# Side chains at the interface of a minibinder and a Gordonia Knr4/Smi1-like protein

The surface covered by this 93-residue minibinder spans a helix, several strands and the neighbouring loops of a Knr4/Smi1-like domain-containing protein from Gordonia. It mixes acidic side chains with aromatic and aliphatic patches and stretches rich in glycine and serine. All structures and binding effects described here come from computational prediction, with none measured in a laboratory.

Target sequence: MSALSQLTDLVDPPPHGARPDWTAVAAHLGHTPPQDYIQIVETYGAGLFAGEVAVWVAGGAGGEDLIEAAPPAITELADSRDWINSNAISWIGPDGSNSPVDLGPSPLRYAAWGGGSSGAYGYWHQVGDDPNKWPVLYTDLSSLWLYHPAGIAAFLVDLLDGNYNTELIELSPDERPDFEAFGSD

Starting binder sequence: GEEYVKEAFELYKELRKVLKKGYLDKEVRKAFHYYRKEVLGYLYDTYGLPLTDEEKEAFISEMKELLEEFREFVEKRLKLRRERREERGEHHQ

In silico complex, binder last:
């Protein structure tokens, strides 16, 4: 079962997603967008997964505009480098593993895809020329540093299934995660 | 770590709790970006520098003022959204 199918099993999509200018997104990223990102945007549109994670859409669609919001997010990630190195910050993987954070050399090779009600940003680490293999980071730029090797859809599935063992998602035991589309503000 | 750094991150955690209350409002998200950048930018730029106790106390005091400004802003935004819904008669349909 694909990560997108697992996501739609967990979180009911709205009636319509979004159809942004994918050429503009590709120009912004310098690459064809990851397929799971395209699928999430076209299935769900702009909104909030489980009250926490917003996946940004180019043009905004009621949320943040992906292209406009990404540069500040990248700058703040870059600014965290000395903090990461000085405080032995570790990624938390979906299997509970820990590994030291290393953002890699400058200039950083990251793109931003979203944020969260917790104040987190979501990033791709643009490793290599296949966007479908870019790992995902989700971090509040302080003590929360989540990593996923398999992209945004898989990250969302593992987060919503509780595999990261975080307090980001506040659901009652019999409650299912929802998706709340951003409305007209 | 140093005690002021721990206090600074607790204040940043409080800032994020305020964000969560108003996250659906794009003006709240925009304001949060400003306040976070001030708070974390200062901390990241000065971490490891030989700050005096007075400088550390001034930083914490400034962070507390920023947190209260953001809290008041979010409360005003939430009040405005409620008032706009009431003006459209959304409670009496």
């Amino acid at each position: 079962m694909s990560a997108l199918s697992q996501l739609t099993d967990l979180v009911d999509p709205p009636p319509h997603g979004a159809r942004p200018d994918w050429t503009a997104v590709a120009a912004h990223l310098g690459h064809t967008p990851p397929q799971d990102y395209i699928q999430i945007v076209e299935t769900y549109g702009a909104g909030l997964f489980a009250g926490e994670v917003a996946v940004w859409v180019a043009g905004g669609a009621g949320g943040e505009d992906l292209i406009e919001a990404a540069p500040p997010a990248i700058t703040e990630l870059a600014d965290s480098r000395d903090w990461i190195n000085s405080n032995a910050i570790s990624w938390i993987g979906p299997d509970g593993s820990n590994s030291p954070v290393d953002l890699g050399p400058s200039p950083l090779r990251y793109a931003a895809w979203g944020g969260g009600s917790s104040g987190a940003y979501g990033y791709w680490h643009q490793v290599g020329d296949d966007p479908n293999k870019w790992p995902v980071l989700y971090t509040d730029l302080s003590s929360l540093w989540l990593y996923h090797p398999a992209g945004i859809a898989a990250f969302l599935v593992d987060l919503l299934d509780g595999n990261y063992n975080t307090e980001l998602i506040e659901l009652s035991p019999d409650e299912r995660p929802d998706f709340e589309a951003f409305g007209s503000d | 770590g140093e005690e002021y750094v721990k206090e600074a991150f607790e204040l940043y955690k409080e800032l994020r709790k305020v964000l969560k209350k108003g996250y659906l409002d794009k003006e709240v998200r925009k304001a949060f970006h400003y306040y976070r950048k001030e708070v974390l930018g200062y901390l990241y730029d000065t971490y490891g520098l030989p700050l005096t106790d007075e400088e550390k106390e001034a930083f914490i005091s400034e962070m507390k003022e920023l947190l209260e400004e953001f809290r008041e802003f979010v409360e005003k935004r939430l009040k405005l959204r409620r008032e706009r819904r009431e003006e459209r008669g959304e409670h009496h349909q």

Each variant adds substitutions to the working design, the best binder so far, and is compared with it.

## 1. K20R and R36K

With K20R in helix 1 and R36K in helix 2, predicted affinity falls sharply. Binder Arg20 gains a salt bridge to target Glu52 and hydrogen bonds to target Ser117, which lysine only grazed. Binder Lys36 keeps the arginine's salt bridge to target Glu76 and hydrogen bonds to target Tyr121 and the Gly119 backbone, but no longer lies against the Tyr121 ring. Losing arginine's flat guanidinium group may be costly, although the substitutions are not separated. Neither is kept.

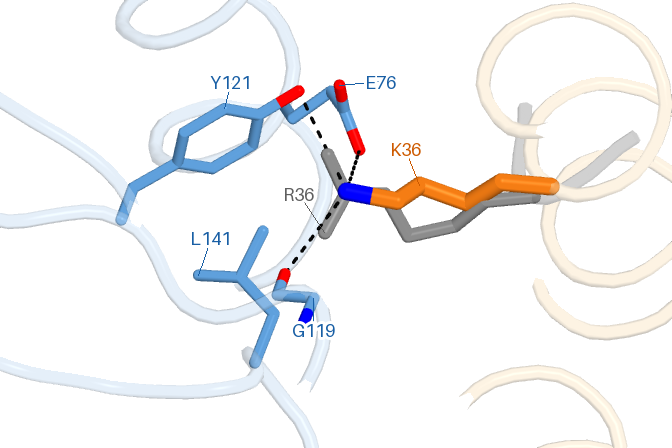
R36K beside target Glu76, Gly119, Tyr121 and Leu141, with the old side chain gray, the new one orange and target residues blue. Here and below, any dashes link polar atoms that lie close in one sampled model; the text follows the consensus of the predictions, so the two can differ.

## 2. Y47W

Y47W, in the loop after helix 2, leaves predicted affinity about level. Like tyrosine, the tryptophan rests against target Trp83 and Ser86, and it also reaches Asn87. The extra contact brings no evident benefit, so tyrosine stays.

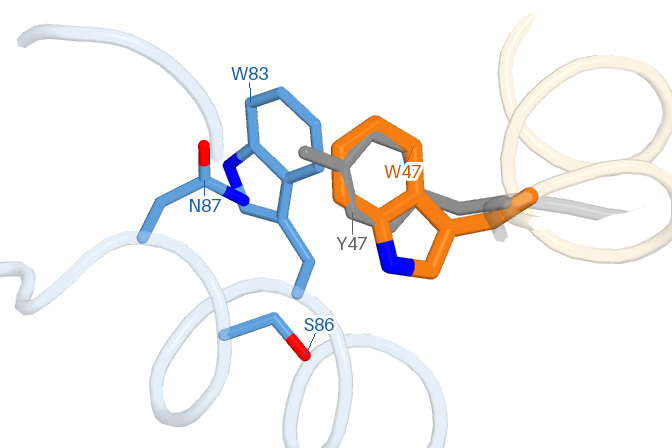
Y47W with target Trp83, Ser86 and Asn87.

## 3. R36D

R36D is expected to be a much weaker binder. The binder arginine's salt bridge, hydrogen bonds and ring contact all disappear, leaving a negative charge close to target Glu76. Binder Tyr12 and Arg16 also lose hydrogen bonds to the target backbone. Together with the lysine variant, this suggests that the site needs arginine's shape as well as its charge. Arg36 is retained.

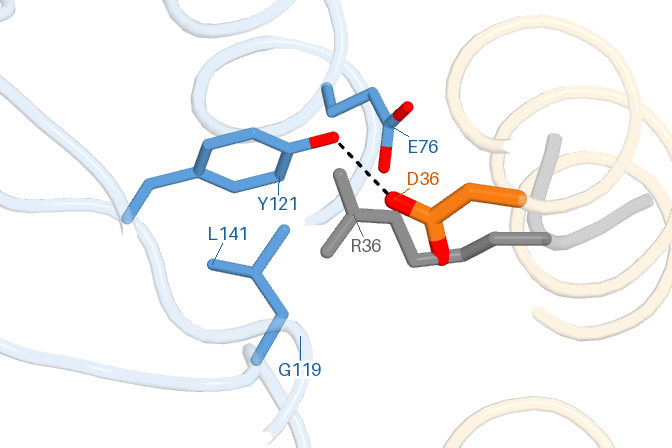
R36D with target Glu76, Gly119, Tyr121 and Leu141.

## 4. Y23K

Predicted binding is far weaker with Y23K, in the loop between helices 1 and 2. The binder's tyrosine lies against target Leu48, Gly116 and Ser117. Lysine still meets Leu48 and Ser117 but trades Gly116 for Gly51, while binder Arg16 and His33 each lose a hydrogen bond. A flexible chain probably covers this patch less well than a broad ring, and Tyr23 remains.

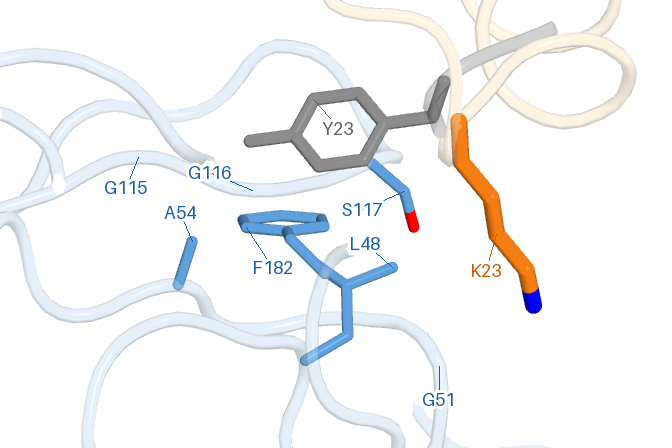
Y23K among target Leu48, Gly51, Ala54, Gly115, Gly116, Ser117 and Phe182.

## 5. Y23E and K26Q

Combining Y23E with K26Q in helix 2 makes predicted affinity much lower. Binder Glu23 holds none of the tyrosine's contacts, while binder Gln26 touches target Gly62 from a previously unengaged position. Binder Arg16 and His33 again lose hydrogen bonds. Given the Y23K result, the missing ring is the likelier cause, though K26Q may contribute. Both are dropped.

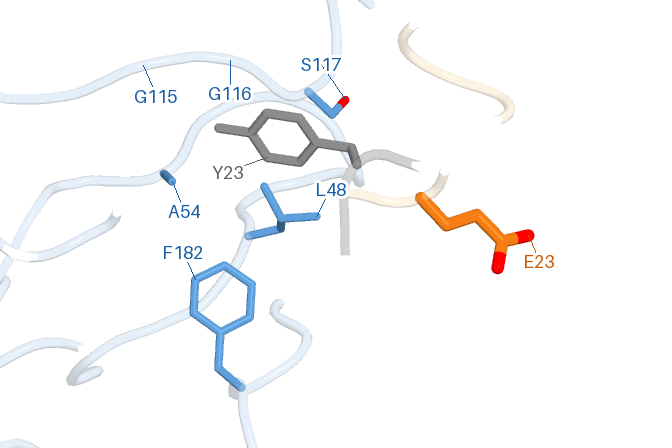
Y23E with target Leu48, Ala54, Gly115, Gly116, Ser117 and Phe182.

## 6. F9S

With F9S in helix 1, predicted affinity rises. The binder's phenylalanine sits against target Trp83 and Ser142, whereas serine only brushes Trp83. Elsewhere, binder Leu40 comes into contact with target Leu141, and binder Arg29 forms a hydrogen bond to the target's Gly62 backbone. Removing bulk may let the helices settle more comfortably, but the contacts at position 9 do not themselves explain the gain. F9S enters the working design.

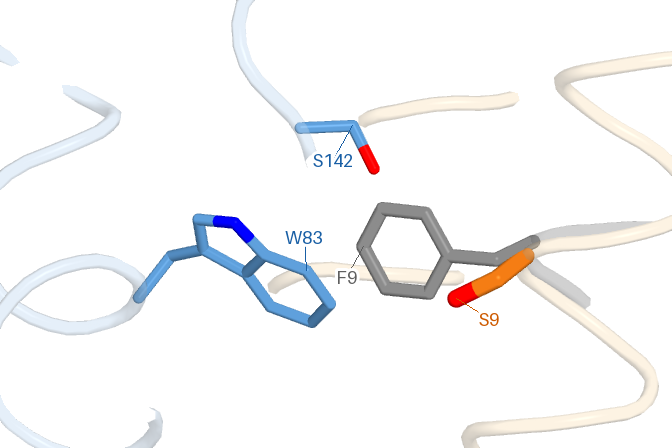
F9S next to target Trp83 and Ser142.

## 7. L40M

L40M, in helix 2, is expected to be a weaker binder. Leucine fits against target Leu141, which methionine hardly reaches. Binder Arg16 loses contact with target Gly119, and binder Arg29 loses its bond to the target backbone. The branched side chain seems to suit this hydrophobic spot better, so Leu40 stays.

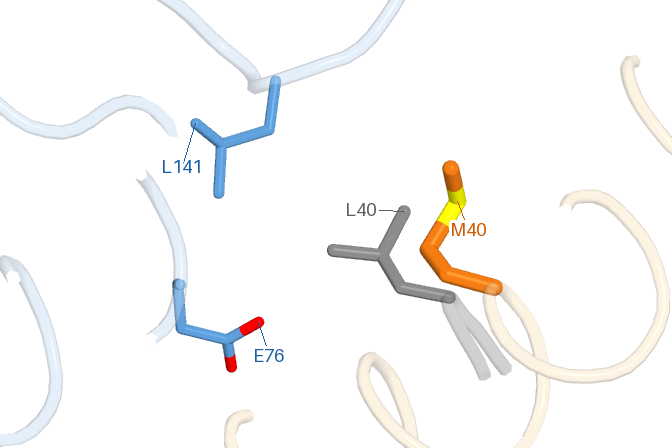
L40M with target Glu76 and Leu141.

## 8. Y44F and Y47E

Y44F in helix 2, paired with Y47E, makes little difference to predicted binding. Binder Phe44 still lies against target Asp79, Ser80 and Trp83, and touches target Leu141 without the former backbone hydrogen bond. Binder Glu47 gives up target Trp83 but hydrogen-bonds to Ser86. The hydroxyl at 44 and the ring at 47 look dispensable, unless opposing effects cancel. Neither substitution is adopted.

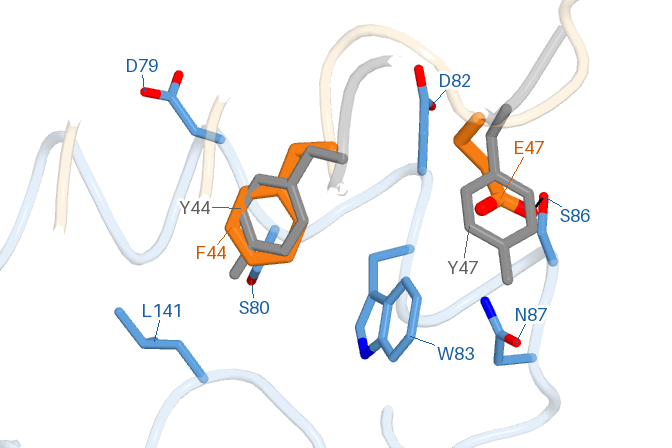
Y44F and Y47E with target Asp79, Ser80, Asp82, Trp83, Ser86, Asn87 and Leu141.

## 9. Y47F and F73H

Predicted affinity is essentially unchanged by Y47F together with F73H in helix 3. Binder Phe47 keeps contact with target Trp83 and Ser86 and adds Asp82, while binder position 73 has no lasting target contact in either form. Binder Lys20 gains polar links to target Glu52 and Ser117 without a net benefit. The working design is unaltered.

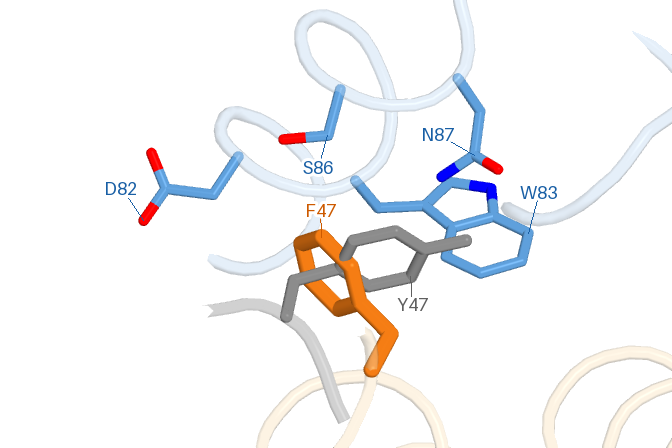
Y47F with target Asp82, Trp83, Ser86 and Asn87.

## 10. K13R and L24K

K13R in helix 1 and L24K in the following loop give stronger predicted binding. Binder Arg13 forms a salt bridge with target Glu167, where lysine had no stable partner. Binder Lys24 turns leucine's contact with target Glu180 into a salt bridge and exchanges Phe182 for Leu48. Binder Lys20 also pairs with target Glu52 and Glu170, although binder Leu40 leaves target Leu141.

Better charge matching along this acidic surface is a plausible explanation, but neither substitution can be credited alone. Both join F9S in the working design.

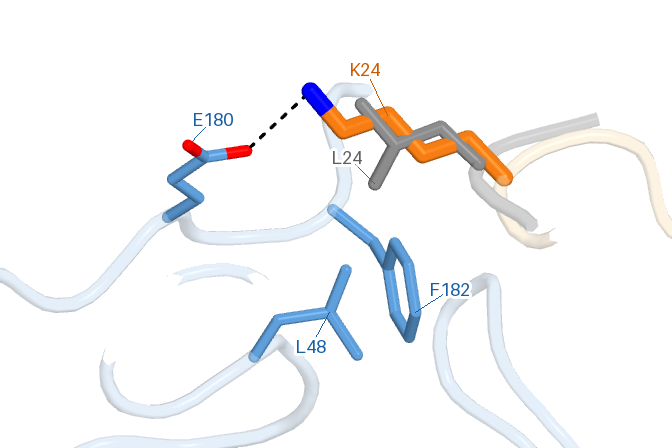
L24K with target Leu48, Glu180 and Phe182.

## 11. E38K and Y47W

With E38K in helix 2 and Y47W, predicted affinity holds steady. Binder residue 38 stays clear of the target with either charge. In the current working design, Tyr47 also reaches target Asn87 and hydrogen-bonds to the Ser86 backbone. Tryptophan loses these interactions but keeps resting on target Trp83 and Ser86. The pair is not carried forward.

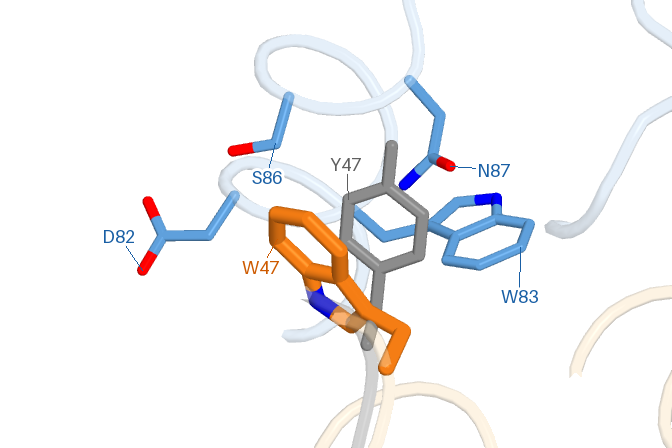
Y47W shown with target Asp82, Trp83, Ser86 and Asn87.

## 12. E3K and Y47W

E3K in helix 1, combined with Y47W, yields similar predicted binding. Binder residue 3 has no persistent target contact before or after, and Trp47 behaves as in the previous variant. Positive charge without a partner appears to add little, and neither substitution is kept.

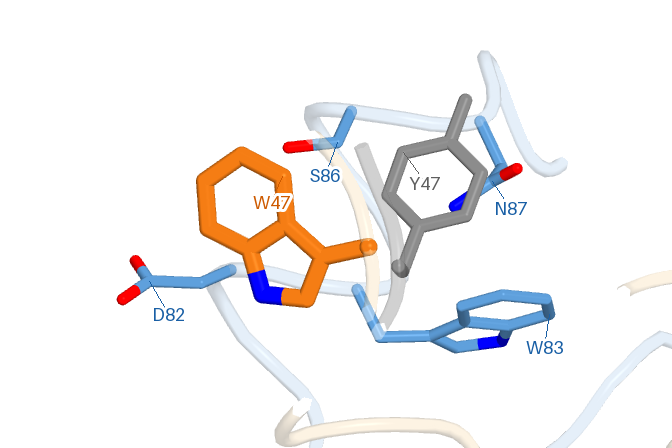
Y47W beside target Asp82, Trp83, Ser86 and Asn87.

## 13. Y47W

On its own in the current working design, Y47W leaves predicted affinity much as it is. The tryptophan again meets target Trp83 and Ser86 without tyrosine's hydrogen bond or Asn87 contact. This suggests that it was not masking a sizeable effect of E38K or E3K. Tyr47 remains.

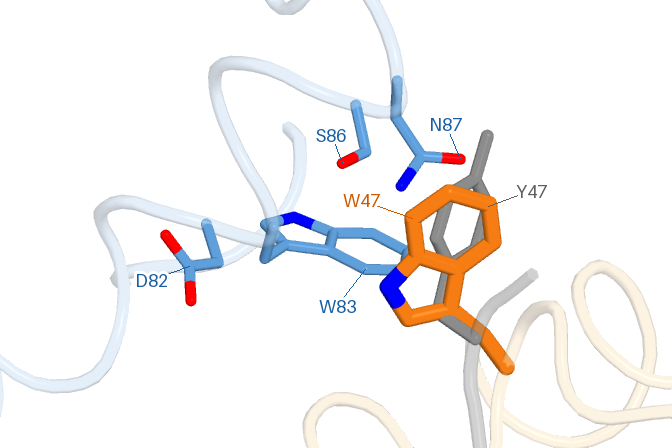
Position 47, changed by Y47W, near target Asp82, Trp83, Ser86 and Asn87.

## 14. H33R and F59H

H33R in helix 2 and F59H in helix 3 produce no clear shift in predicted affinity. The binder's histidine touches and hydrogen-bonds to target Tyr121, whereas arginine only skims Glu64, Ala69 and Tyr121. Binder position 59 remains off the interface. Binder Leu40 regains target Leu141, but Lys20, Tyr23 and Lys24 each lose an interaction. The contacts do not readily explain the tolerance, and neither substitution is adopted.

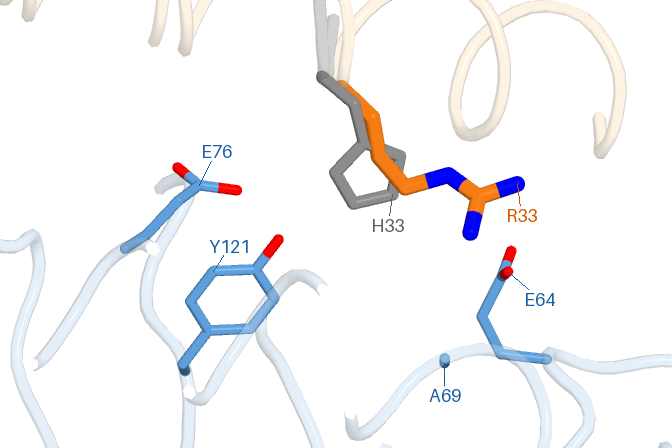
H33R with target Glu64, Ala69, Glu76 and Tyr121.

## 15. L19S and K24N

With L19S in helix 1 and K24N, predicted affinity falls steeply. Binder Leu19 lightly touches target Gly116, Ser117 and Gly119, and serine grazes only Ser117. Binder Asn24 meets target Phe182 but loses the Glu180 salt bridge and Leu48 contact. Binder Lys20 also loses target Glu170, and binder Tyr23 its hydrogen bond to the target's Gly116 backbone. Lost charge, poorer support for the loop, or both could be responsible. The pair is discarded.

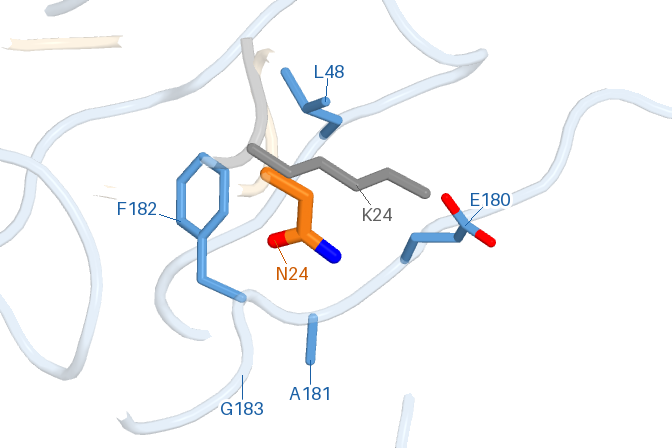
K24N with target Leu48, Glu180, Ala181, Phe182 and Gly183.

## 16. R29H

Predicted affinity is lower with R29H in helix 2. The binder's arginine forms a salt bridge with target Glu64, while histidine makes only glancing contact with Gly62 and Glu64. Binder Tyr23 and Tyr47 lose hydrogen bonds to the target backbone, though Arg16 gains a bridge to target Glu167. Histidine, shorter and mostly neutral, is probably a poor partner for this acidic loop. Arg29 stays.

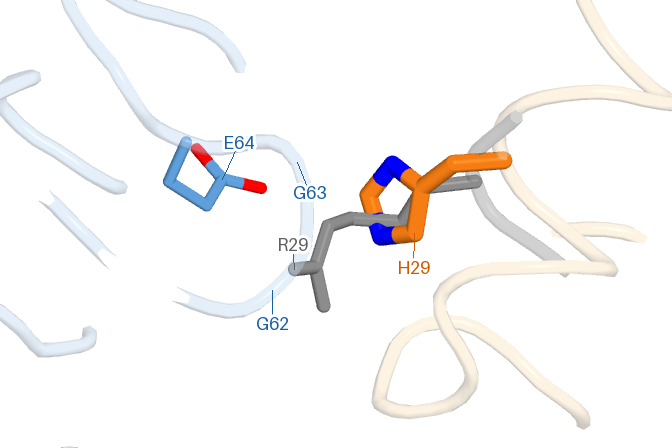
R29H with target Gly62, Gly63 and Glu64.

## 17. Y47W and L80I

Y47W with L80I in helix 3 gives comparable predicted binding. Binder Trp47 again keeps target Trp83 and Ser86 while losing Asn87 and the hydrogen bond, and binder position 80 does not engage the target. Binder His33 gains target Pro72 and Glu76 at the expense of its Tyr121 ring contact, with no net effect. Neither substitution is kept.

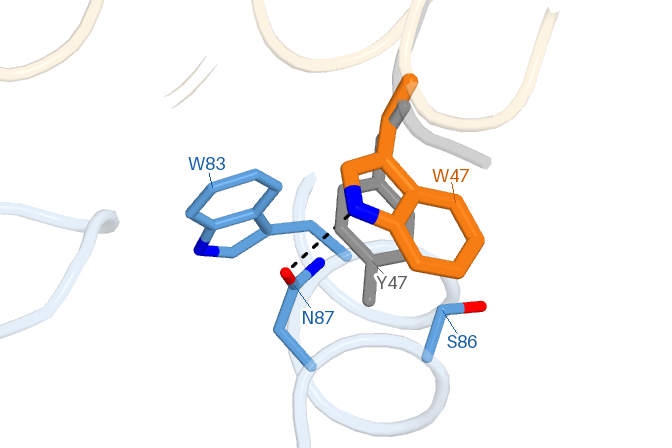
Y47W alongside target Trp83, Ser86 and Asn87.

## The resulting design

The best design is variant 10, carrying F9S, K13R and L24K. It is expected to be a stronger binder than the starting design, and its interface is modelled with confidence.

Final binder sequence: GEEYVKEASELYRELRKVLKKGYKDKEVRKAFHYYRKEVLGYLYDTYGLPLTDEEKEAFISEMKELLEEFREFVEKRLKLRRERREERGEHHQ

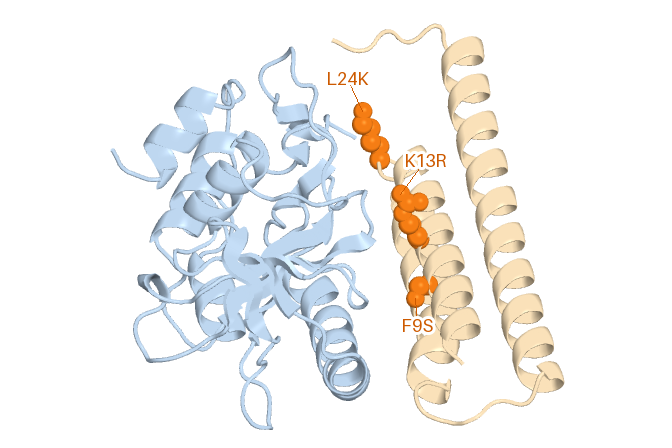
The whole final complex, with the target pale blue, the binder pale orange and side chains that differ from the start as orange spheres.

## What this target wants from a binder

The predictions favor two anchors on the binder: arginine at 36, against target Glu76, Gly119 and Tyr121, and tyrosine at 23, over target Leu48, Gly116 and Ser117. Every variant replacing either has far weaker predicted binding.

Around them, the predictions favor long, positive side chains that reach a target carboxylate. Binder Arg29 pairs with target Glu64, and the jointly introduced Arg13 and Lys24 pair with target Glu167 and Glu180. Binder Lys20 meets target Glu52 and Glu170. Binder Tyr12 and Arg16 hold target Asp140, though neither is varied here.

Near target Trp83 and Leu141, the predictions prefer serine to phenylalanine at binder position 9 and leucine to methionine at 40, with either aromatic ring tried at 44 appearing acceptable. Position 47 is permissive, and variants altering 33 or positions off the interface bring no predicted gain.

The predictions argue against acidic residues at 23 or 36, lysine at 23 and histidine at 29, and against the pairs K20R with R36K and L19S with K24N.